# An antibody Fv against the pilus protein PilE

The target is type IV pilus biogenesis protein PilE from Snodgrassella, possibly a single domain of it.

Target sequence: MMVYPYYRQHVLHARLQQAQAALLTNSQHLAKHYQKHISYKKSANSWPTLPISQNQHFCFRIQGNPRYTREEHYTLKAVALDTEAEPRILKLNQDGKVFLCQSSTSRCDEEEHFFSGHSQTDLNCRIFND

Starting Fv, numbered sequentially along each chain: VH: QVQLQHSGGGLEQPGGSLRISCAASGFTVSDYSMSWVRQAPGKGLQWVSTITGYKGRTHYADSVRGRFTVSRDTSKNMVYLQMNSLRVEDTALYYCVKQSNAFDFWGQGTLVTVSS VL: DIQMTQSPATLSVSPGETVTLSCRASQSINDWLAWYRHKAGQAPMILVSGATDRASGAPARFSGSGYGTEFTLTITSLQSEDFAVYYCLQLDEVPFTFGQGTKVEVK

Predicted structure:
């Protein structure tokens, strides 16, 4: 009984750390892209393909339609494949700041190659220092 | 209404210095990349320099790198191009340009003439 | 550096005609292509961005097409103000580079 809650918290924390590592890898790819193009966008209407679009527990996409996003900004998001098991999400922006949000309406089965919501879809966000 | 008002052009000798300016209205300069584009007499358009909106990062054409400096004053909503070590081939009409996905809005330009 | 090549260099046409201008990039620039009309004594005017997106102030007679390395600007029913020089611009990577221009003049 006591061991199961401790073990579960350890597993969930490890999965968030793996998601953060994937977000950092994707952010390095976007930084290299920006150095060449002076834009985080692949084209006026598309984001670059991310080197890591999914791992075992999370999918990774950029937030927002690239058509309406400024070329100097992005928000990468990690959303759990099983949102009931892990409702929390991670975000990483162009400044390297990482946030943990307690819930989100974003889902991995959205039709677009980006998360279609706006900033109000992610609730109770705080800086993630792990 | 977006407007870009030029100032500071004129005649200078080779090796001299000149600063040209662009006053923006209808938008905030720090929200967009701002560019300088020039056209020498009888020639086409040439990109010179860009200052990005978010971080104010600067980029230069090779022909002006180390001689020209692009800058901005967000409190006055102004963009500047400081031109040092001027050469005859820098003679051109200089345009200030508001940039988003393209060079969307152009000022009317200011003439810089470099001759001895 | 990405070289932008425009053709033809000069086009002599009558008002009311439909014309097509070409722009070729030396490497793929996806859709990072814009078109401008430049009348003597005026600032350049954007016509098209993102290769195909007509600018909000541009007349409906202008349309752009292309992706990658080959791009066209079509002007349907040419008006008197359309006798000017036209430039394409790539914004895919620095240095941003223009084509040499296509002059459209009265026949």
């Amino acid at each position: 009984m006591m061991v199961y809650p401790y073990y579960r918290q350890h597993v969930l924390h490890a999965r968030l750390q793996q998601a953060q590592a994937a977000l950092l890898t994707n952010s390095q790819h976007l930084a290299k892209h920006y150095q060449k193009h002076i834009s985080y966008k692949k084209s006026a209407n598309s984001w670059p393909t991310l080197p890591i679009s999914q791992n075992q527990h999370f999918c990774f996409r950029i937030q927002g339609n690239p058509r309406y996003t400024r070329e100097e900004h992005y928000t990468l998001k990690a959303v759990a494949l099983d949102t009931e098991a892990e409702p929390r999400i991670l975000k990483l922006n162009q400044d390297g700041k990482v946030f943990l949000c307690q819930s989100s309406t974003s889902r991995c089965d959205e039709e677009e190659h980006f998360f279609s919501g706006h900033s109000q879809t992610d609730l109770n966000c705080r800086i993630f220092n792990d | 209404q977006v407007q870009l008002q030029h100032s500071g052009g004129g005649l200078e000798q080779p090796g001299g210095s000149l600063r040209i300016s662009c006053a923006a209205s209808g938008f905030t300069v720090s929200d967009y990349s701002m560019s300088w584009v020039r056209q020498a007499p009888g020639k086409g358009l040439q990109w010179v320099s860009t200052i990005t909106g978010y971080k104010g990062r600067t980029h230069y054409a090779d022909s002006v790198r180390g001689r020209f400096t692009v800058s901005r004053d967000t409190s006055k909503n102004m963009v500047y191009l400081q031109m040092n070590s001027l050469r005859v081939e820098d003679t051109a009409l200089y345009y200030c340009v508001k940039q988003s996905n393209a060079f969307d809005f152009w000022g009317q330009g200011t003439l810089v003439t470099v001759s001895s | 550096d990405i070289q932008m090549t425009q053709s033809p260099a000069t086009l002599s046409v009558s008002p009311g005609e439909t014309v097509t201008l070409s722009c070729r990039a030396s490497q793929s620039i996806n859709d990072w292509l814009a078109w401008y009309r430049h009348k003597a004594g005026q600032a350049p005017m954007i016509l098209v961005s993102g290769a195909t997106d007509r600018a909000s102030g541009a007349p409906a007679r202008f349309s752009g097409s292309g992706y990658g390395t080959e791009f066209t600007l079509t002007i349907t029913s040419l008006q008197s103000e359309d006798f000017a020089v036209y430039y394409c611009l790539q914004l895919d990577e620095v240095p941003f580079t223009f084509g040499q221009g296509t002059k459209v003049e009265v026949k």

All structures and binding effects described here are computed predictions, not measurements.

## The light-chain loops and target K36 to A44

The first round makes light-chain W32E/E93Q, and the variant is predicted to bind the target worse than the starting design. In CDR-L1, W32 lies against target S39, K41, K42, S43 and A44 and hydrogen bonds to the K42 backbone. In CDR-L3, E93 forms a salt bridge with target K36. Glutamate cannot supply the broad face of an indole, and glutamine has no charge to offer a lysine. Either loss could matter, but the variant cannot be placed reliably on the target. The starting sequence remains the working design.

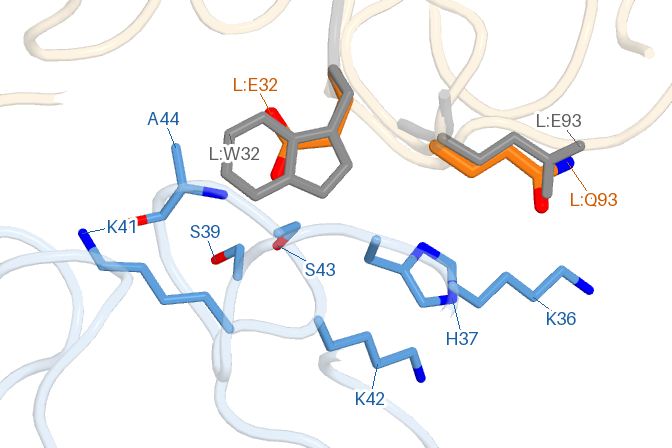
Light-chain W32E/E93Q beside target K36 and K41 to A44, with old side chains gray, new ones orange and target residues blue. Throughout, dashed lines are the polar contacts of just the one model drawn; some don't hold up in repeat predictions, and the text doesn't count them.

With heavy-chain S100D and light-chain D31P, affinity is estimated to be lower than that of the working design. Heavy-chain S100, in CDR-H3, only grazes target E71, and aspartate there could bring like charges together. Light-chain D31 rests on target S43 and hydrogen bonds to the A44 backbone, whereas proline has no polar side chain and restricts the loop. Without a dependable model of the complex, both explanations are tentative. Neither change is kept.

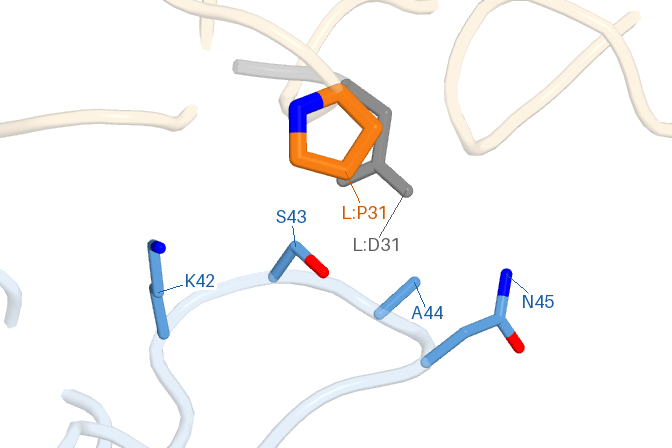
Light-chain D31P, laid onto the earlier design's pose, near target K42, S43, A44 and N45.

What light-chain D31N/E93L produces is weaker predicted binding. Asparagine keeps the size of D31 but drops its charge, which may loosen the hydrogen bond to the target A44 backbone. Leucine cannot form the salt bridge with target K36. No trustworthy pose emerges, and the pair is set aside. Both variants lacking E93 fare worse, which hints that its charge is useful, though neither tests it alone.

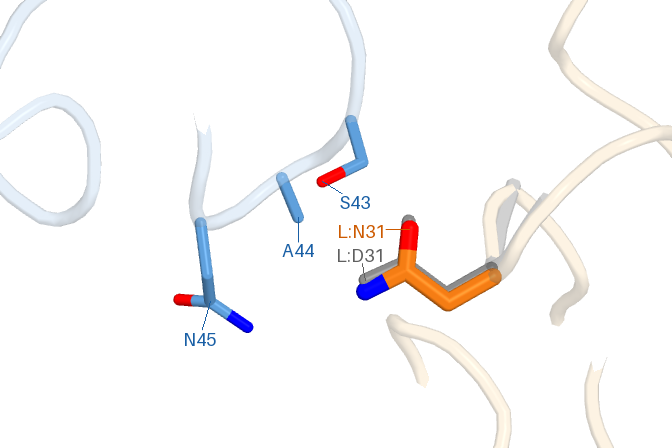
Light-chain D31N, superimposed on the earlier design's pose, beside target S43, A44 and N45.

## The surface around target I38 and R67 to E72

In the heavy-chain S33Y/N101R variant, predicted recognition of the target is far better. S33, in CDR-H1, scarcely reaches target E72. Tyrosine packs against target I38, E71 and E72 and hydrogen bonds to the I38 backbone, apparently spanning a gap that serine leaves open. In CDR-H3, position 101 trades asparagine's hydrogen bond to target K41 for arginine's packing on A44. Elsewhere, heavy-chain T52 settles against target E72, while heavy-chain Y54 leaves target Q94 and light-chain W32 leaves target A44. This round cannot divide the credit between the changes, and both enter the working design.

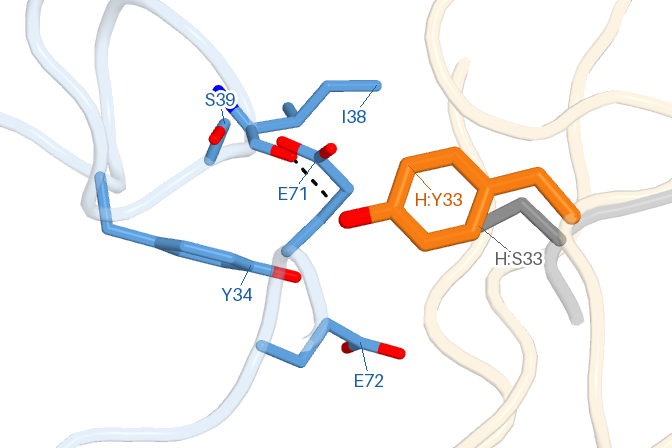
Heavy-chain S33Y among target Y34, I38, S39, E71 and E72.

Owing to heavy-chain Y33E, the complex is expected to weaken greatly. Its geometry is too uncertain to read new contacts from, but the change removes the ring that lies on target I38 and puts a carboxylate near target E71 and E72. Lost packing and charge repulsion are both plausible causes. Y33 stays.

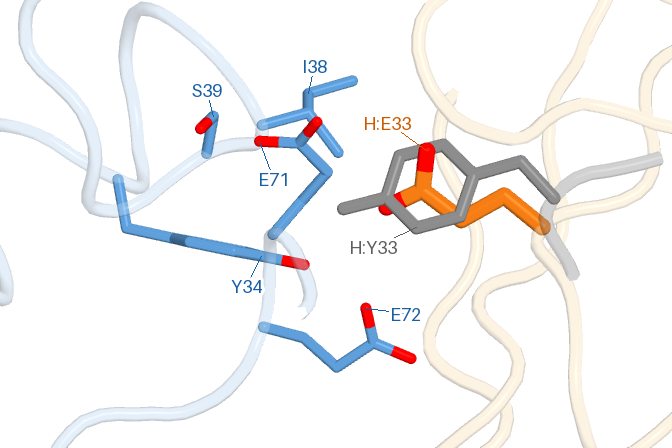
Heavy-chain Y33E near target I38, E71 and E72.

If heavy-chain Y33I and light-chain D31G were made, binding would probably be severely compromised. Isoleucine still packs on target E72 but loses E71 and I38, including the backbone hydrogen bond. Glycine merely brushes target S43 and gives up the bond to A44. Light-chain D92 also loses a hydrogen bond to target H37. Hydrophobicity alone seems a poor substitute for tyrosine's reach and hydroxyl, although the glycine may share the blame. Both changes are dropped.

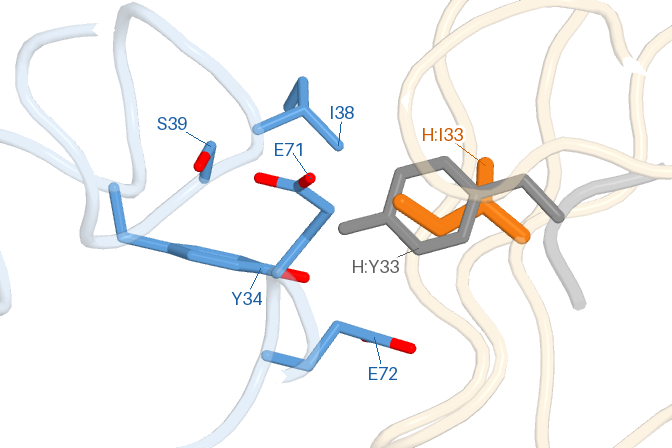
Heavy-chain Y33I with target Y34, I38, S39, E71 and E72.

The next round pairs heavy-chain D31E with light-chain D53I, and the variant is predicted to bind about as well as the working design. Heavy-chain D31 now makes only glancing contact with target R70, whereas E31 hydrogen bonds to it through its own backbone. In CDR-L2, isoleucine gives up the salt bridge from D53 to target R67 and finds no lasting partner. Gain and loss may cancel, or both contacts may matter little. The working design is unchanged.

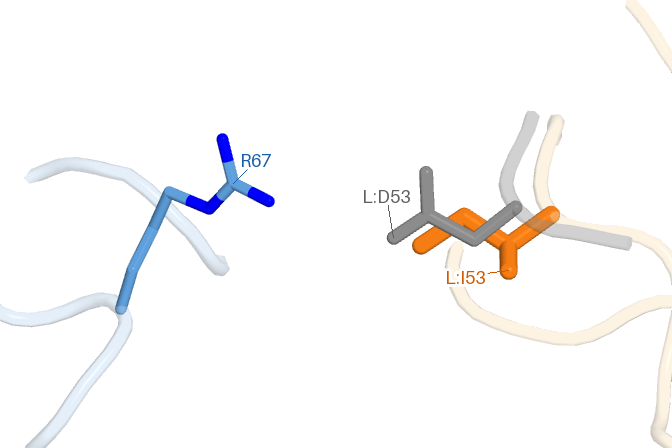
Light-chain D53I beside target R67.

For heavy-chain Y33S with light-chain D31E, affinity is estimated to be far below that of the working design. Serine removes the ring bridging target I38 and E72, and the longer glutamate may overshoot the target A44 backbone. These are inferences from the old contacts, since the variant has no convincing placement. It is not carried forward.

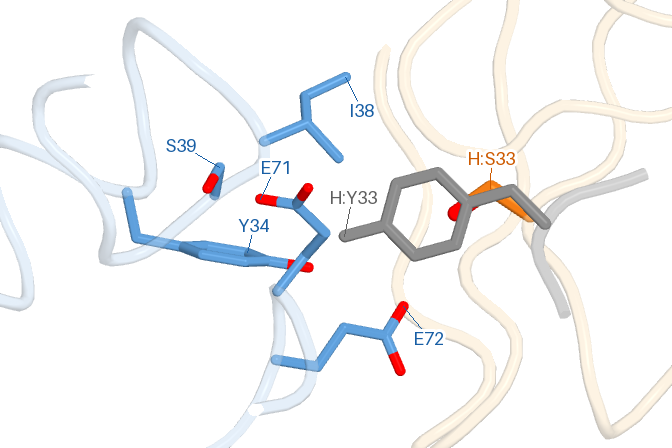
Heavy-chain Y33S facing target I38, E71 and E72.

## The light chain at target K42 and H37

What light-chain N30Y produces is tighter predicted binding. N30, in CDR-L1, hydrogen bonds to the backbone of target K42, whereas tyrosine packs against that residue. A lysine's long aliphatic stem suits an aromatic ring, and this contact appears to outweigh both the lost hydrogen bond and the packing that light-chain W32 loses on target K41. The gain belongs to this single change, which joins the working design.

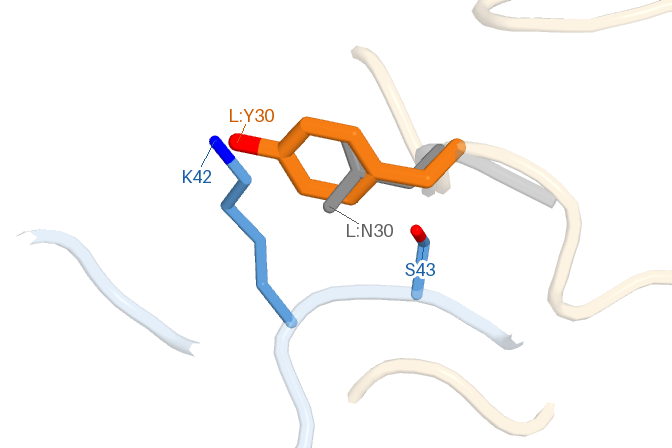
Light-chain N30Y next to target K42 and S43.

In the variant with heavy-chain Y32F and light-chain D92Y, recognition of the target is modelled as better. Heavy-chain position 32 has no steady contact with either ring. Light-chain position 92, in CDR-L3, keeps its backbone hydrogen bond to target H37 and exchanges aspartate's side-chain bond for packing against the histidine. That makes D92Y the likelier contributor, though an indirect effect of Y32F cannot be excluded. Both are kept.

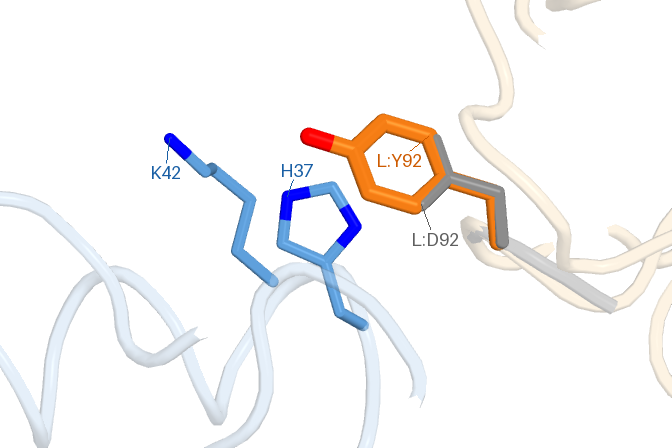
Light-chain D92Y beside target H37 and K42.

## The heavy-chain loops at target E71 and E72

Owing to heavy-chain R101F, the complex is predicted to weaken sharply. Arginine packs on target A44 and E71, while phenylalanine keeps only A44. New contacts from light-chain W32 to target S43 and from light-chain Y92 to target H37 do not appear to compensate. A long, positive side chain may suit the neighbourhood of E71 better in this setting, and R101 is retained.

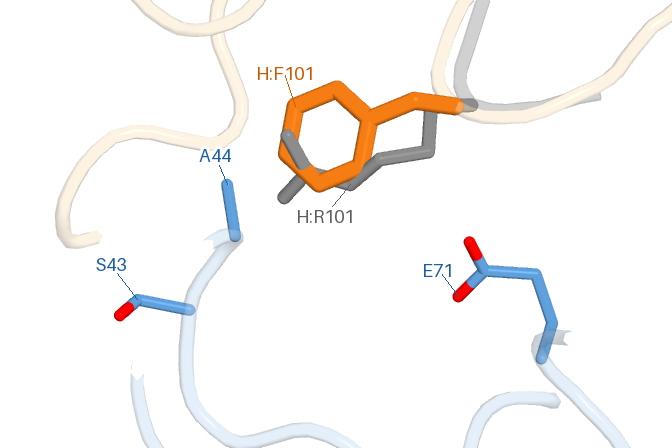
Heavy-chain R101F near target S43, A44 and E71.

If heavy-chain Q99N/R101F were made, binding would probably be little changed from the working design. Q99 has no stable contact, and N99 only skims target R70, but F101 now packs on target Y68 as well as A44. Heavy-chain Y33 gains a hydrogen bond to target Y34, and both it and light-chain W32 reach target R70, while heavy-chain T52 loses its bond to target E72. Q99N seems to allow a rearrangement that offsets the cost of R101F, so arginine's advantage depends on its neighbours. The pair is not adopted.

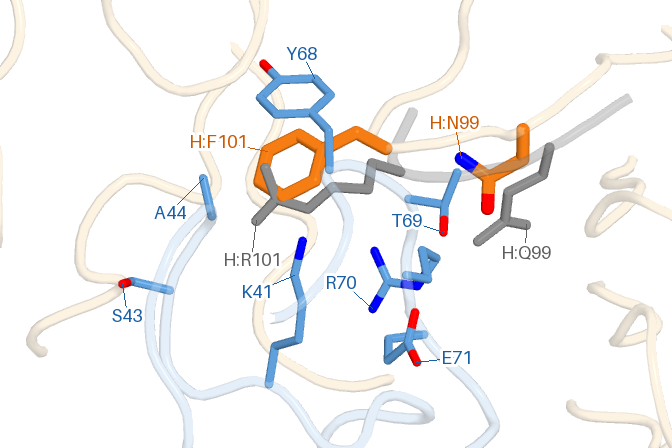
Heavy-chain Q99N/R101F with target A44, Y68, R70 and E71.

The heavy-chain T52R variant is predicted to bind the target far worse. In CDR-H2, T52 hydrogen bonds to target E72. Arginine forms a salt bridge there and both packs on and hydrogen bonds to target Y34, while heavy-chain R101 gains a salt bridge with target E71. However, heavy-chain G53 loses its backbone hydrogen bond to target E72, and heavy-chain Y54 comes away from target H73. The bulky arginine probably disturbs a close-fitting loop, at a cost the new charge pairs cannot repay. T52 stays.

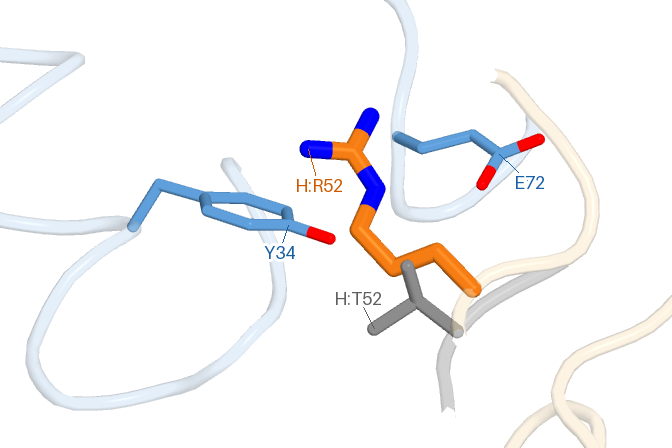
Heavy-chain T52R with target Y34 and E72.

With heavy-chain Y33S alone, affinity is estimated to be lower than that of the working design. Serine makes only faint contact with target Y34, I38 and E72 and loses the bond to the I38 backbone. Heavy-chain T52 and G53 lose their hydrogen bonds to target E72, and heavy-chain Y54 leaves target H73, despite added packing elsewhere on target Q35, K36 and I38. This reversion isolates the tyrosine's contribution and suggests that it also helps seat CDR-H2. Y33 is kept.

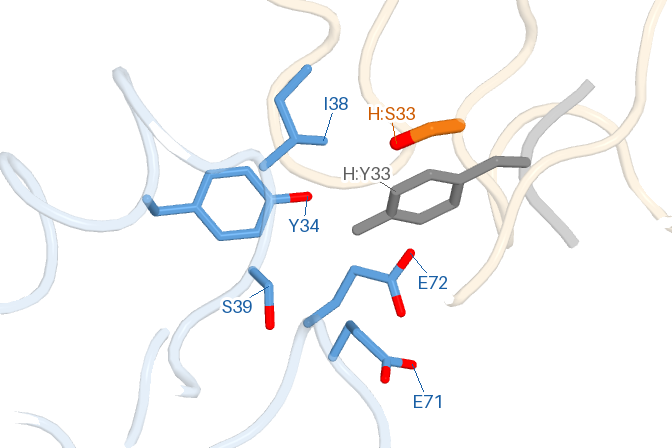
The heavy-chain Y33S reversion among target Y34, I38, S39, E71 and E72.

## The interface as a whole

The best design carries heavy-chain Y32F/S33Y/N101R and light-chain N30Y/D92Y. It is predicted to bind far better than the starting design, with moderate confidence in the modelled interface.

Final sequence: VH: QVQLQHSGGGLEQPGGSLRISCAASGFTVSDFYMSWVRQAPGKGLQWVSTITGYKGRTHYADSVRGRFTVSRDTSKNMVYLQMNSLRVEDTALYYCVKQSRAFDFWGQGTLVTVSS VL: DIQMTQSPATLSVSPGETVTLSCRASQSIYDWLAWYRHKAGQAPMILVSGATDRASGAPARFSGSGYGTEFTLTITSLQSEDFAVYYCLQLYEVPFTFGQGTKVEVK

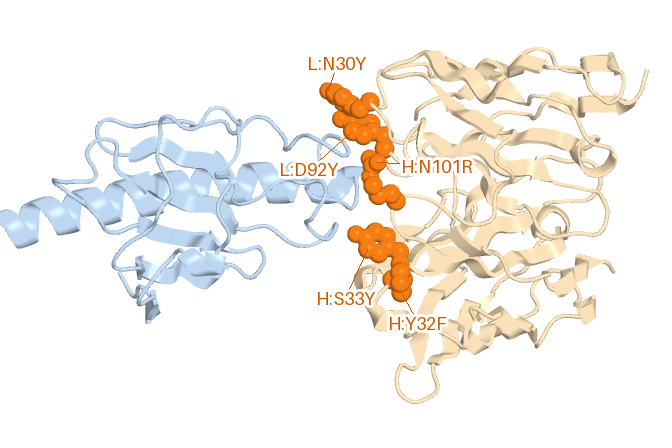
The whole final complex, with the target pale blue, the binder pale orange and side chains that differ from the start as orange spheres.

The predictions favor tyrosine at heavy-chain 33, bridging target I38 and E72 and bonding to the I38 backbone. Beside it they favor compact, polar T52, which leaves heavy-chain G53 and Y54 on target E72, and Y54 and K55 on target D95. Heavy-chain 101 does well with arginine against target A44 and E71. On the light chain, tyrosine is favored at 30 against target K42 and, less certainly, at 92 against target H37, while V94 and F96 cover target I38. Light-chain D31, W32 and E93 seem worth keeping for their bonds to target A44, K42 and K36, though none is changed alone.

The predictions argue against small, aliphatic or acidic replacements at heavy-chain 33, arginine at heavy-chain 52, and phenylalanine at heavy-chain 101 without a supporting change. Overall, they favor aromatic packing added where it leaves the hydrogen bonds around target E72 intact.